# Side-chain replacements in a minibinder against dUTP diphosphatase

The target is dUTP diphosphatase, or possibly one domain of it: MMKIKVKEIRPGSLPERHGDWVDLKAGLTVKYNKGDFVMIPLGVAMRLPQGYEGHLLPRSSTFKKYGVLLVNGTGIIDNAYAGNGDEWHFPVFATRDGVIRKGERIAQFRAVPVMKSVKFSLVSDLDGPNRGGFGSTGR

The starting binder is a helical protein of 65 residues: SPIAEFLRKASEAERELYSALVELYSQGLGPEEAAREFMRLRKEYKGKGVDMADFIRRVMNALSQ

The predicted pose of the binder on its target:
């Protein structure tokens, strides 16, 4: 079982495990207008286990429900972003007017192992057959 | 496809914005850098007569069909 240290920076912001992901909540109510950029605080700071980083995404319902688009696709939370003041944020662009109320589950994350040390070995040939399929429909 | 038809009917500026947004997402930027790029694109394309928020909504609608 993985243990994650959590500091609840804003009351009521503790993460919730739902299925294969952990849901994160809006740390305060945010009203926005079409075209706004908003750094929505998630009300927590967390320390992931050594060798892990956080991958932050919207929930599948987030765009439909709130009309906001995560500006960086997948948010990477570095392992070192783990101090008492390192509050997690959900950076979005608003495609319409709306409101997100404190405590609403707007984002989700997973703790993912960082890549191990890598050494590259330059070769003239890669052994094995081509897989193919690059650029094909459905790929 | 609906998105291909949407883009075929789009203005030159709109097609440029679409390509810029795709490129932005492919770069794996951190949130602060991505936010700066979004704001830059919003300002640039407003000057070319494109409302980025409205355009994104139209793109998302086309993608859902």
């Amino acid at each position: 079982m993985m243990k994650i240290k959590v500091k609840e920076i804003r009351p009521g912001s503790l993460p919730e495990r739902h299925g294969d992901w952990v849901d994160l909540k809006a740390g305060l109510t945010v009203k926005y207008n079409k075209g706004d950029f908003v750094m929505i605080p998630l009300g927590v700071a967390m320390r992931l286990p050594q060798g892990y980083e956080g991958h932050l995404l919207p929930r599948s319902s987030t765009f439909k429900k709130y009309g906001v688009l995560l500006v960086n696709g997948t948010g990477i939370i570095d392992n070192a972003y783990a101090g008492n003041g390192d509050e997690w944020h959900f950076p979005v662009f608003a495609t319409r007017d709306g409101v997100i109320r404190k405590g609403e589950r707007i984002a989700q994350f997973r703790a993912v192992p960082v890549m191990k040390s890598v050494k590259f070995s330059l070769v003239s040939d890669l052994d094995g057959p081509n897989r193919g399929g690059f650029g094909s429909t459905g790929r | 496809s609906p998105i291909a038809e949407f883009l075929r009917k789009a203005s030159e500026a709109e097609r440029e914005l679409y390509s810029a947004l795709v490129e932005l997402y492919s770069q794996g930027l951190g949130p602060e850098e991505a936010a700066r790029e979004f704001m830059r694109l919003r300002k640039e394309y407003k000057g070319k007569g494109v409302d980025m928020a409205d355009f994104i909504r139209r793109v998302m609608n086309a993608l859902s069909q």

The target site is built mostly from strands, which carry G35, F37, M39, L69, L70, P91, F93 and A94. Loops add K34, V71, N72, G73, T95 and R96, and a helix supplies F63. All structures and binding outcomes here are computed predictions, with no assay behind them. Each mutant is made from, and compared with, the best design so far, called the parent. Replacements always refer to the binder.

## Y25R

Y25 lies in helix 2. The starting design has no dependable placement on the target, so the tyrosine has no assignable partners. Y25R is expected to improve binding greatly, and the mutant becomes the parent. The binder now docks, with R25 lying against target L69 and G73 and hydrogen bonding to the backbone of L70. Arginine probably suits this spot because its long stem can cover nonpolar surface while its tip reaches a backbone carbonyl.

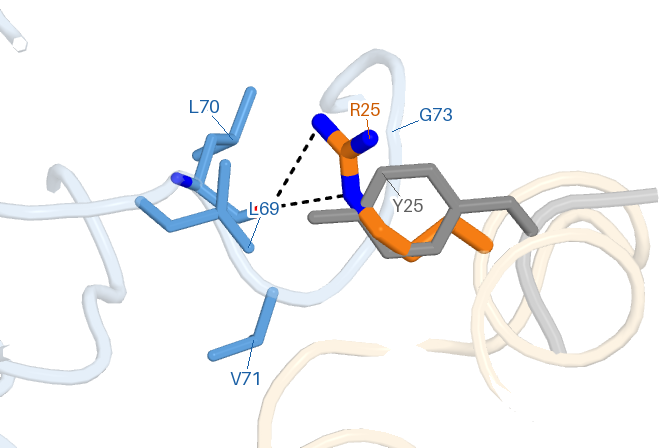
Y25R beside target L69, L70, V71 and G73, with the old side chain gray, the new one orange and target residues blue. Each close-up shows one of several predicted models, with close polar atoms joined by dashes; the text counts only contacts that most of the models share.

## A53T

A53, in helix 4, nestles against target K34, F93 and T95. Introducing A53T is predicted to lower binding sharply. No reliable docking survives. Threonine is branched, polar and less comfortable in a helix, and any of these could spoil a close fit around the alanine methyl.

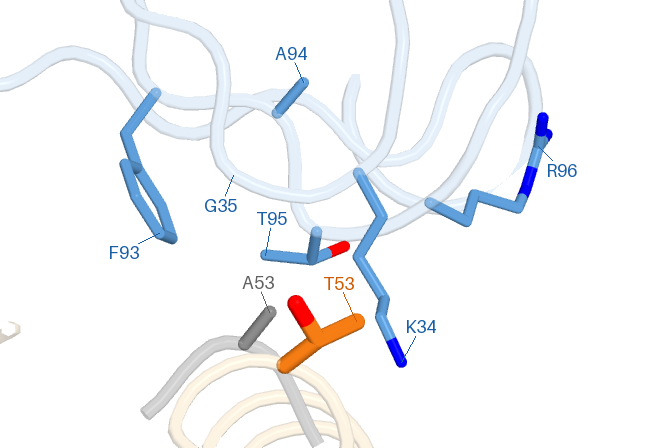
A53T laid onto the parent's pose, near target K34, F93 and T95.

## R57F

R57, also in helix 4, hydrogen bonds to target T95 and rests against T95 and R96, despite sharing the latter's positive charge. In the model, R57F weakens binding. The ring contacts target F63 and T95, and binder M60 picks up target L69. Apparently neither the added nonpolar contact nor the relief from repulsion pays for exchanging a flexible hydrogen-bond donor for a rigid ring.

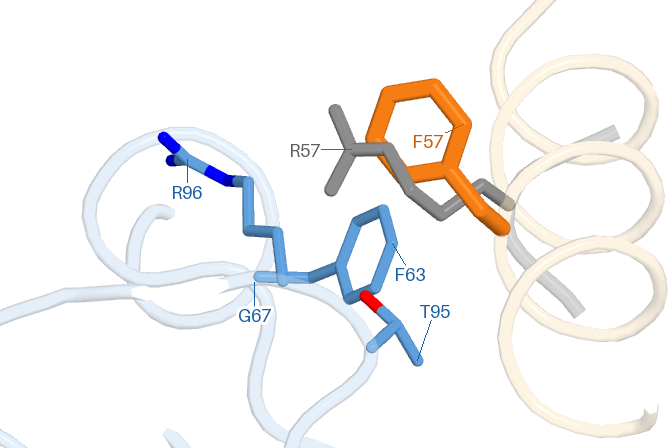
R57F with target F63, T95 and R96.

## R42E

From helix 3, R42 hydrogen bonds to the backbone of target G35 and leans on G35 and F93. R42E leaves the binder's predicted hold much looser than the parent's. The complex loses its defined arrangement. A carboxylate cannot donate to a backbone carbonyl, which is a likely cause.

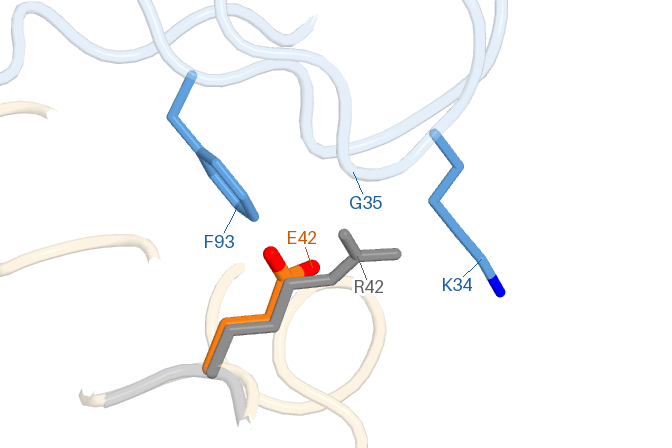
R42E superposed on the parent's pose, beside target K34, G35 and F93.

## A53S

This replacement adds only a hydroxyl to the alanine that meets target K34, F93 and T95. The A53S mutant is computed to be a far weaker binder. As with threonine, its placement is uncertain. Serine is unbranched, so branching alone is not the problem; the snug, partly aromatic niche may have no room or partner for a hydroxyl.

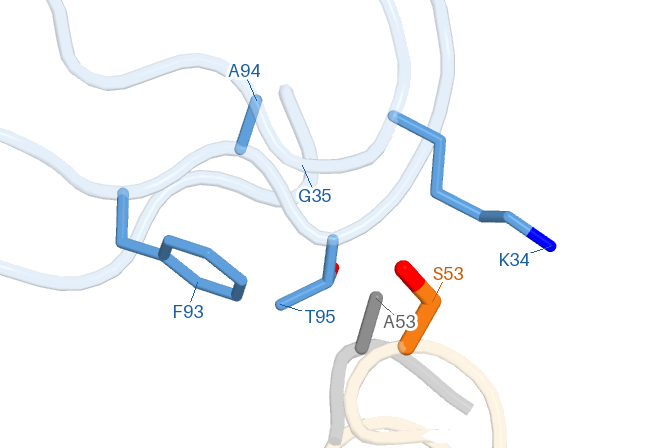
A53S laid onto the parent's pose, near target K34, F93 and T95.

## R42L

Leucine replaces the arginine that touches target F93 and bonds to the G35 backbone. Modelled with the target, R42L seems a much weaker binder. It finds no settled position. Since a neutral residue fares like an acidic one, the shared loss of arginine's reach and hydrogen bond is a better explanation than charge reversal.

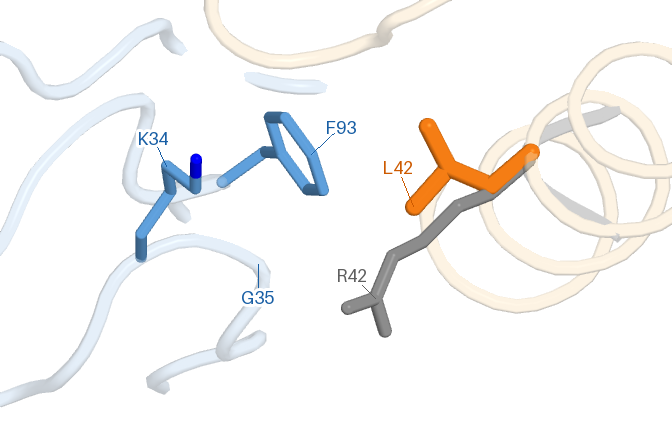
R42L superposed on the parent's pose, beside target K34, G35 and F93.

## E12A

E12 sits in helix 2 and has no persistent contact with the target. E12A is expected to improve binding, and it joins Y25R in the parent. The alanine makes no lasting contact either, so the interface does not explain the gain. Alanine's preference for helices, or the removal of a negative charge, might act indirectly.

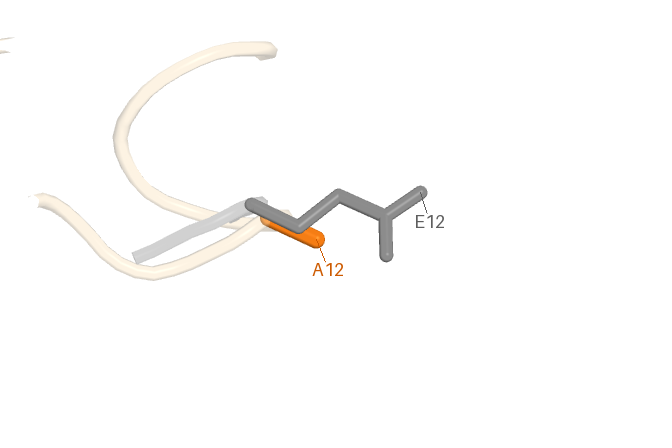
E12A, with no target residue near enough to draw.

## R57F on the Y25R+E12A parent

In this parent, R57 still bonds to target T95 and lies against R96. Introducing R57F is predicted to lower binding substantially. Once more the ring meets target F63 and T95, and binder M60 reaches L69. The same trade is thus unfavorable in both backgrounds.

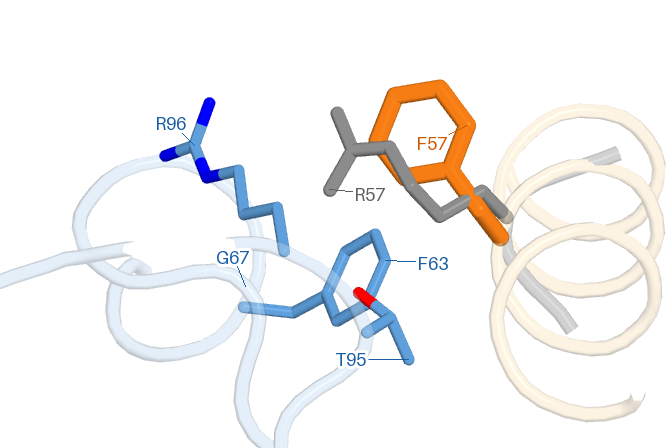
R57F in the Y25R+E12A background, with target F63, T95 and R96.

## R25M

R25 covers target L69 and G73 and bonds to the L70 backbone. R25M greatly weakens computed binding. The mutant cannot be docked with confidence. Methionine keeps a long, flexible chain but lacks the charged hydrogen-bonding tip, suggesting that packing alone is insufficient here.

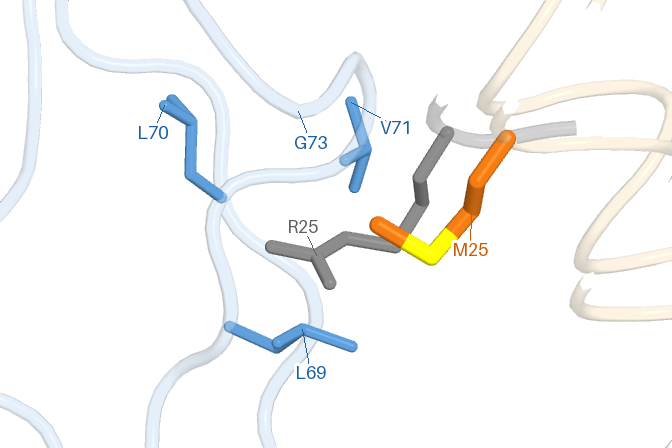
R25M with target L69, L70, V71 and G73.

## R57Y

Tyrosine brings a ring and a hydroxyl to the position where arginine engages target T95 and R96. R57Y leaves the predicted hold far looser. Y57 contacts target F63 and T95 without restoring the hydrogen bond. Binder M60 gains L69, while binder R42 slips off F93. The hydroxyl evidently cannot stand in for the arginine tip.

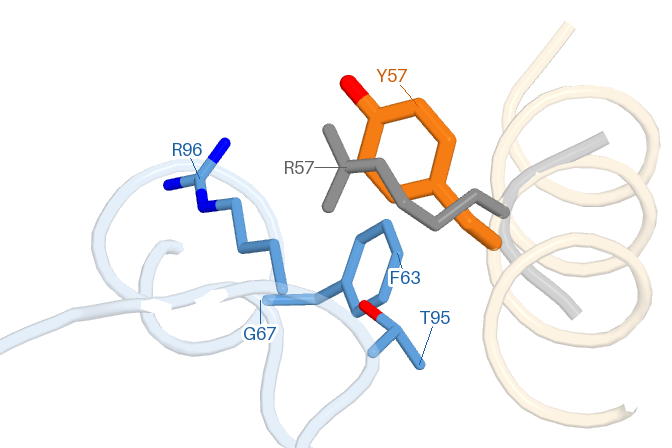
R57Y with target F63, T95 and R96.

## F38L

F38 projects from helix 3 onto the hydrophobic patch of target L69, V71 and F93. The F38L mutant is predicted to be a much weaker binder. No convincing complex emerges. Leucine is hydrophobic too, but probably lacks the length and flat face needed to span this patch.

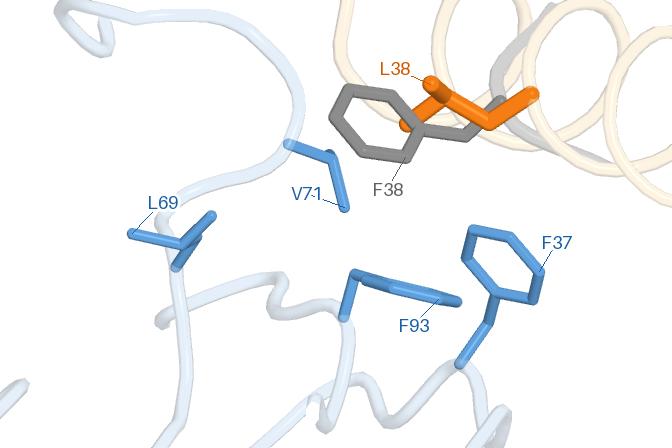
F38L among target F37, L69, V71 and F93.

## D54E

D54, in helix 4, forms a salt bridge with target K34. Modelled in the complex, D54E appears to be a weaker binder. The salt bridge persists, so the contacts offer no explanation. The longer side chain may simply cost more freedom to make the same pairing.

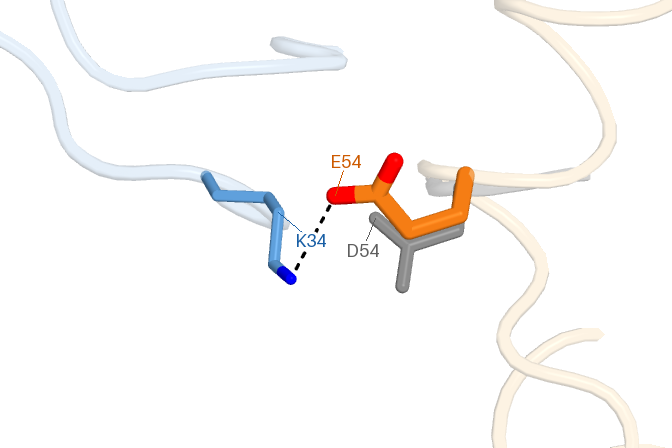
D54E beside target K34.

## F38Y

Here a hydroxyl is added to the ring that spans target L69, V71 and F93. F38Y is expected to weaken binding severely. The docking again becomes unreliable, plausibly because the hydroxyl crowds the patch or is buried without a partner. Together with leucine, this suggests that both shape and nonpolar character matter.

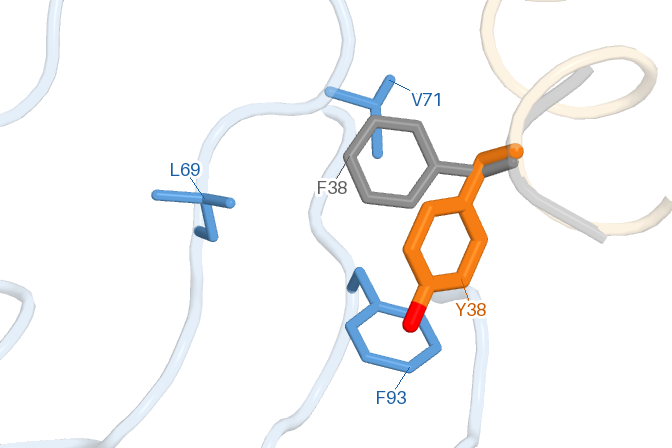
F38Y laid onto the parent's pose, near target L69, V71 and F93.

## R57D

R57 bonds to target T95 close to the positive R96, and aspartate reverses its charge. Introducing R57D is predicted to lower binding steeply. D57 only grazes target F63, T95 and R96, although binder M60 again meets L69. Aspartate seems too short to exploit the opposite charge, and it forfeits the hydrogen bond.

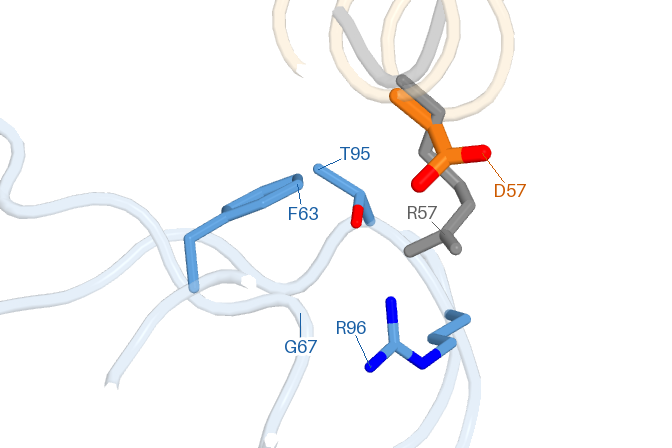
R57D with target F63, T95 and R96.

## R25L

Leucine takes the place of the arginine that reaches target L69, G73 and the L70 backbone. R25L strongly weakens modelled binding. L25 touches target V71 instead of those partners. Tyrosine, methionine and leucine all fall short of arginine, which points to its combination of length and a charged donor group.

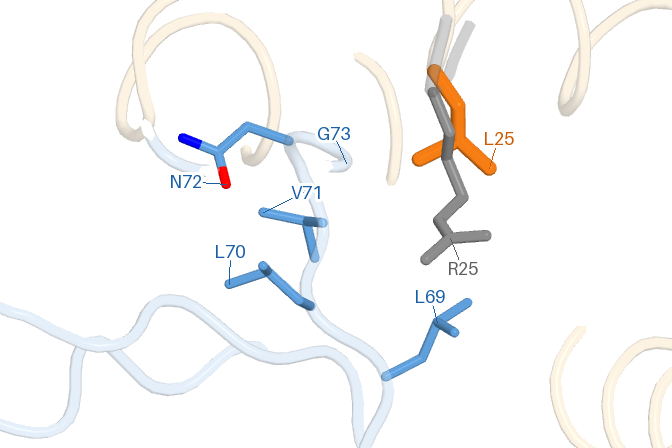
R25L with target L69, L70, V71, N72 and G73.

## I56F

I56, in helix 4, fits against target L69, F93 and T95. I56F leaves the computed hold much looser. The binder adopts a different pose, in which F56 meets target F37 and V71. The ring is probably too large for the space that isoleucine fills.

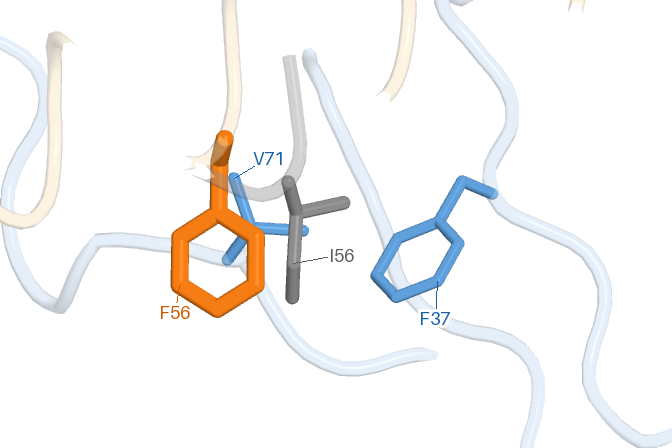
I56F with the parent laid onto the mutant's pose, near target F37 and V71.

## A35I

Binder A35, in helix 3, touches target F37. The A35I mutant is predicted to be a far stronger binder and becomes the parent. I35 contacts both F37 and V71, likely filling hydrophobic space that alanine leaves open. Its neighbors adjust as well: binder F38 gains target F37 and M60 gains L69, while binder M39 and R42 leave F93. R42 also stops packing against target G35 but keeps its hydrogen bond there.

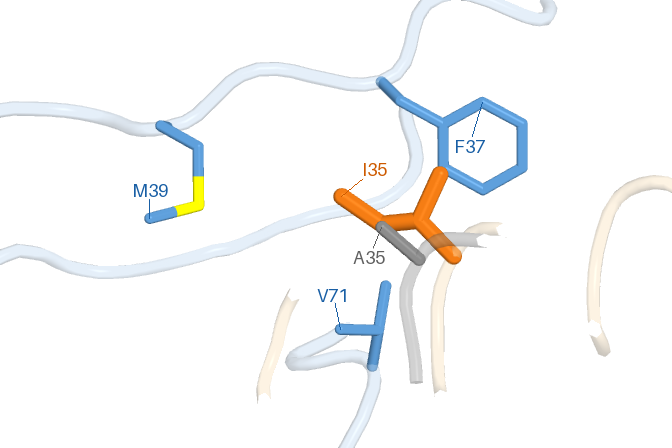
A35I with target F37, M39 and V71.

## I35Y

I35 now bridges target F37 and V71. Modelled with the target, I35Y seems a much weaker binder. Tyrosine keeps F37 but loses V71, and binder D51 loses its salt bridge to target K34. The position appears to reward a compact aliphatic shape that reaches both partners, rather than size as such.

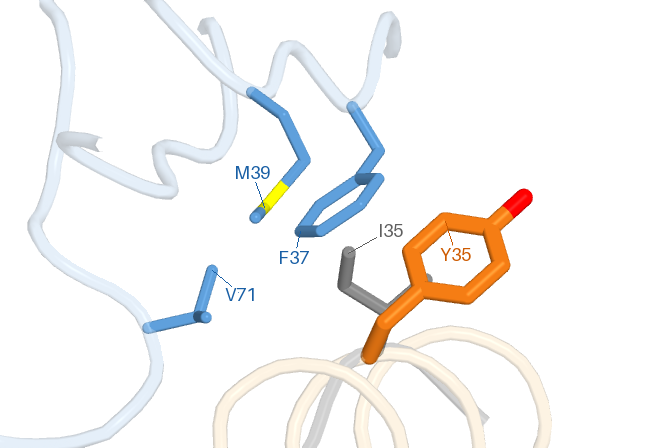
I35Y with target F37, M39 and V71.

## R57G

In the parent carrying A35I, R57 rests on target T95 and R96 but no longer hydrogen bonds to T95. R57G is expected to leave binding about as it is, and the parent is retained. Glycine hardly brushes target F63 and T95, and the bridge from binder D51 to K34 disappears. Perhaps the arginine contributes little once its hydrogen bond is gone. Alternatively, rings and aspartate may impose penalties that glycine avoids; the differing backgrounds leave this open.

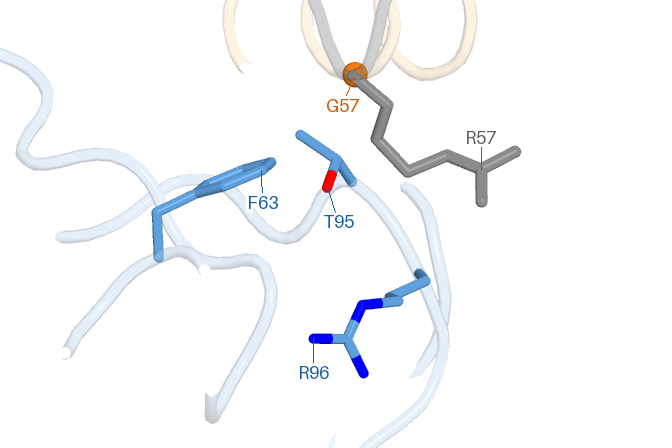
R57G with target F63, T95 and R96.

## Y25R+E12A+A35I

The best design carries Y25R+E12A+A35I. It has a confidently modelled interface and is predicted to bind far better than the starting protein.

Its sequence is: SPIAEFLRKASAAERELYSALVELRSQGLGPEEAIREFMRLRKEYKGKGVDMADFIRRVMNALSQ

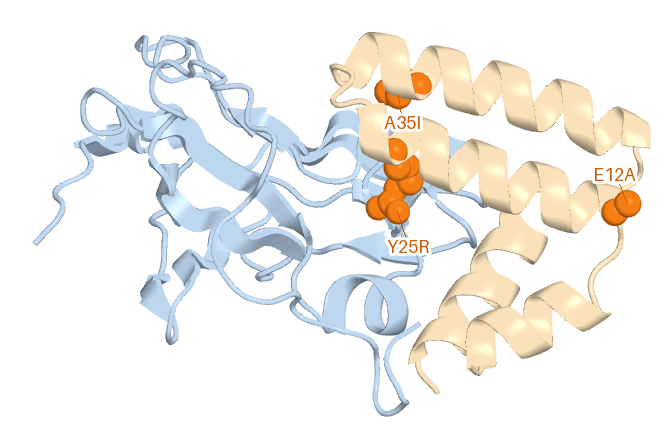
The whole final complex, with the target pale blue, the binder pale orange and the replaced side chains as orange spheres.

## What the target asks of a binder

The predictions favor a closely fitted hydrophobic center on target F37, L69, V71 and F93. Binder position 38 is best as phenylalanine, 35 as isoleucine spanning F37 and V71, and 56 as isoleucine, which in the final model meets F63, L69, F93 and T95. Position 53 prefers a bare methyl. Binder P31, A34, M39, M52 and M60 extend the packing, though none is varied here.

Around that center, the models favor arginines that reach the target backbone, R25 to L70 and R42 to G35. The backbone of binder L29 bonds to target N72, while binder D51 and D54 pair with target K34, and aspartate is preferred to glutamate at 54. Position 57 tolerates glycine in the final background, and alanine at 12 is favored for reasons the contacts do not reveal.

The predictions argue against hydroxyls at 38 and 53, leucine at 38, aromatic rings at 35, 56 and 57, aspartate at 57, and giving up either backbone-binding arginine. Added hydrophobic bulk is favored only where its shape matches space the target leaves open.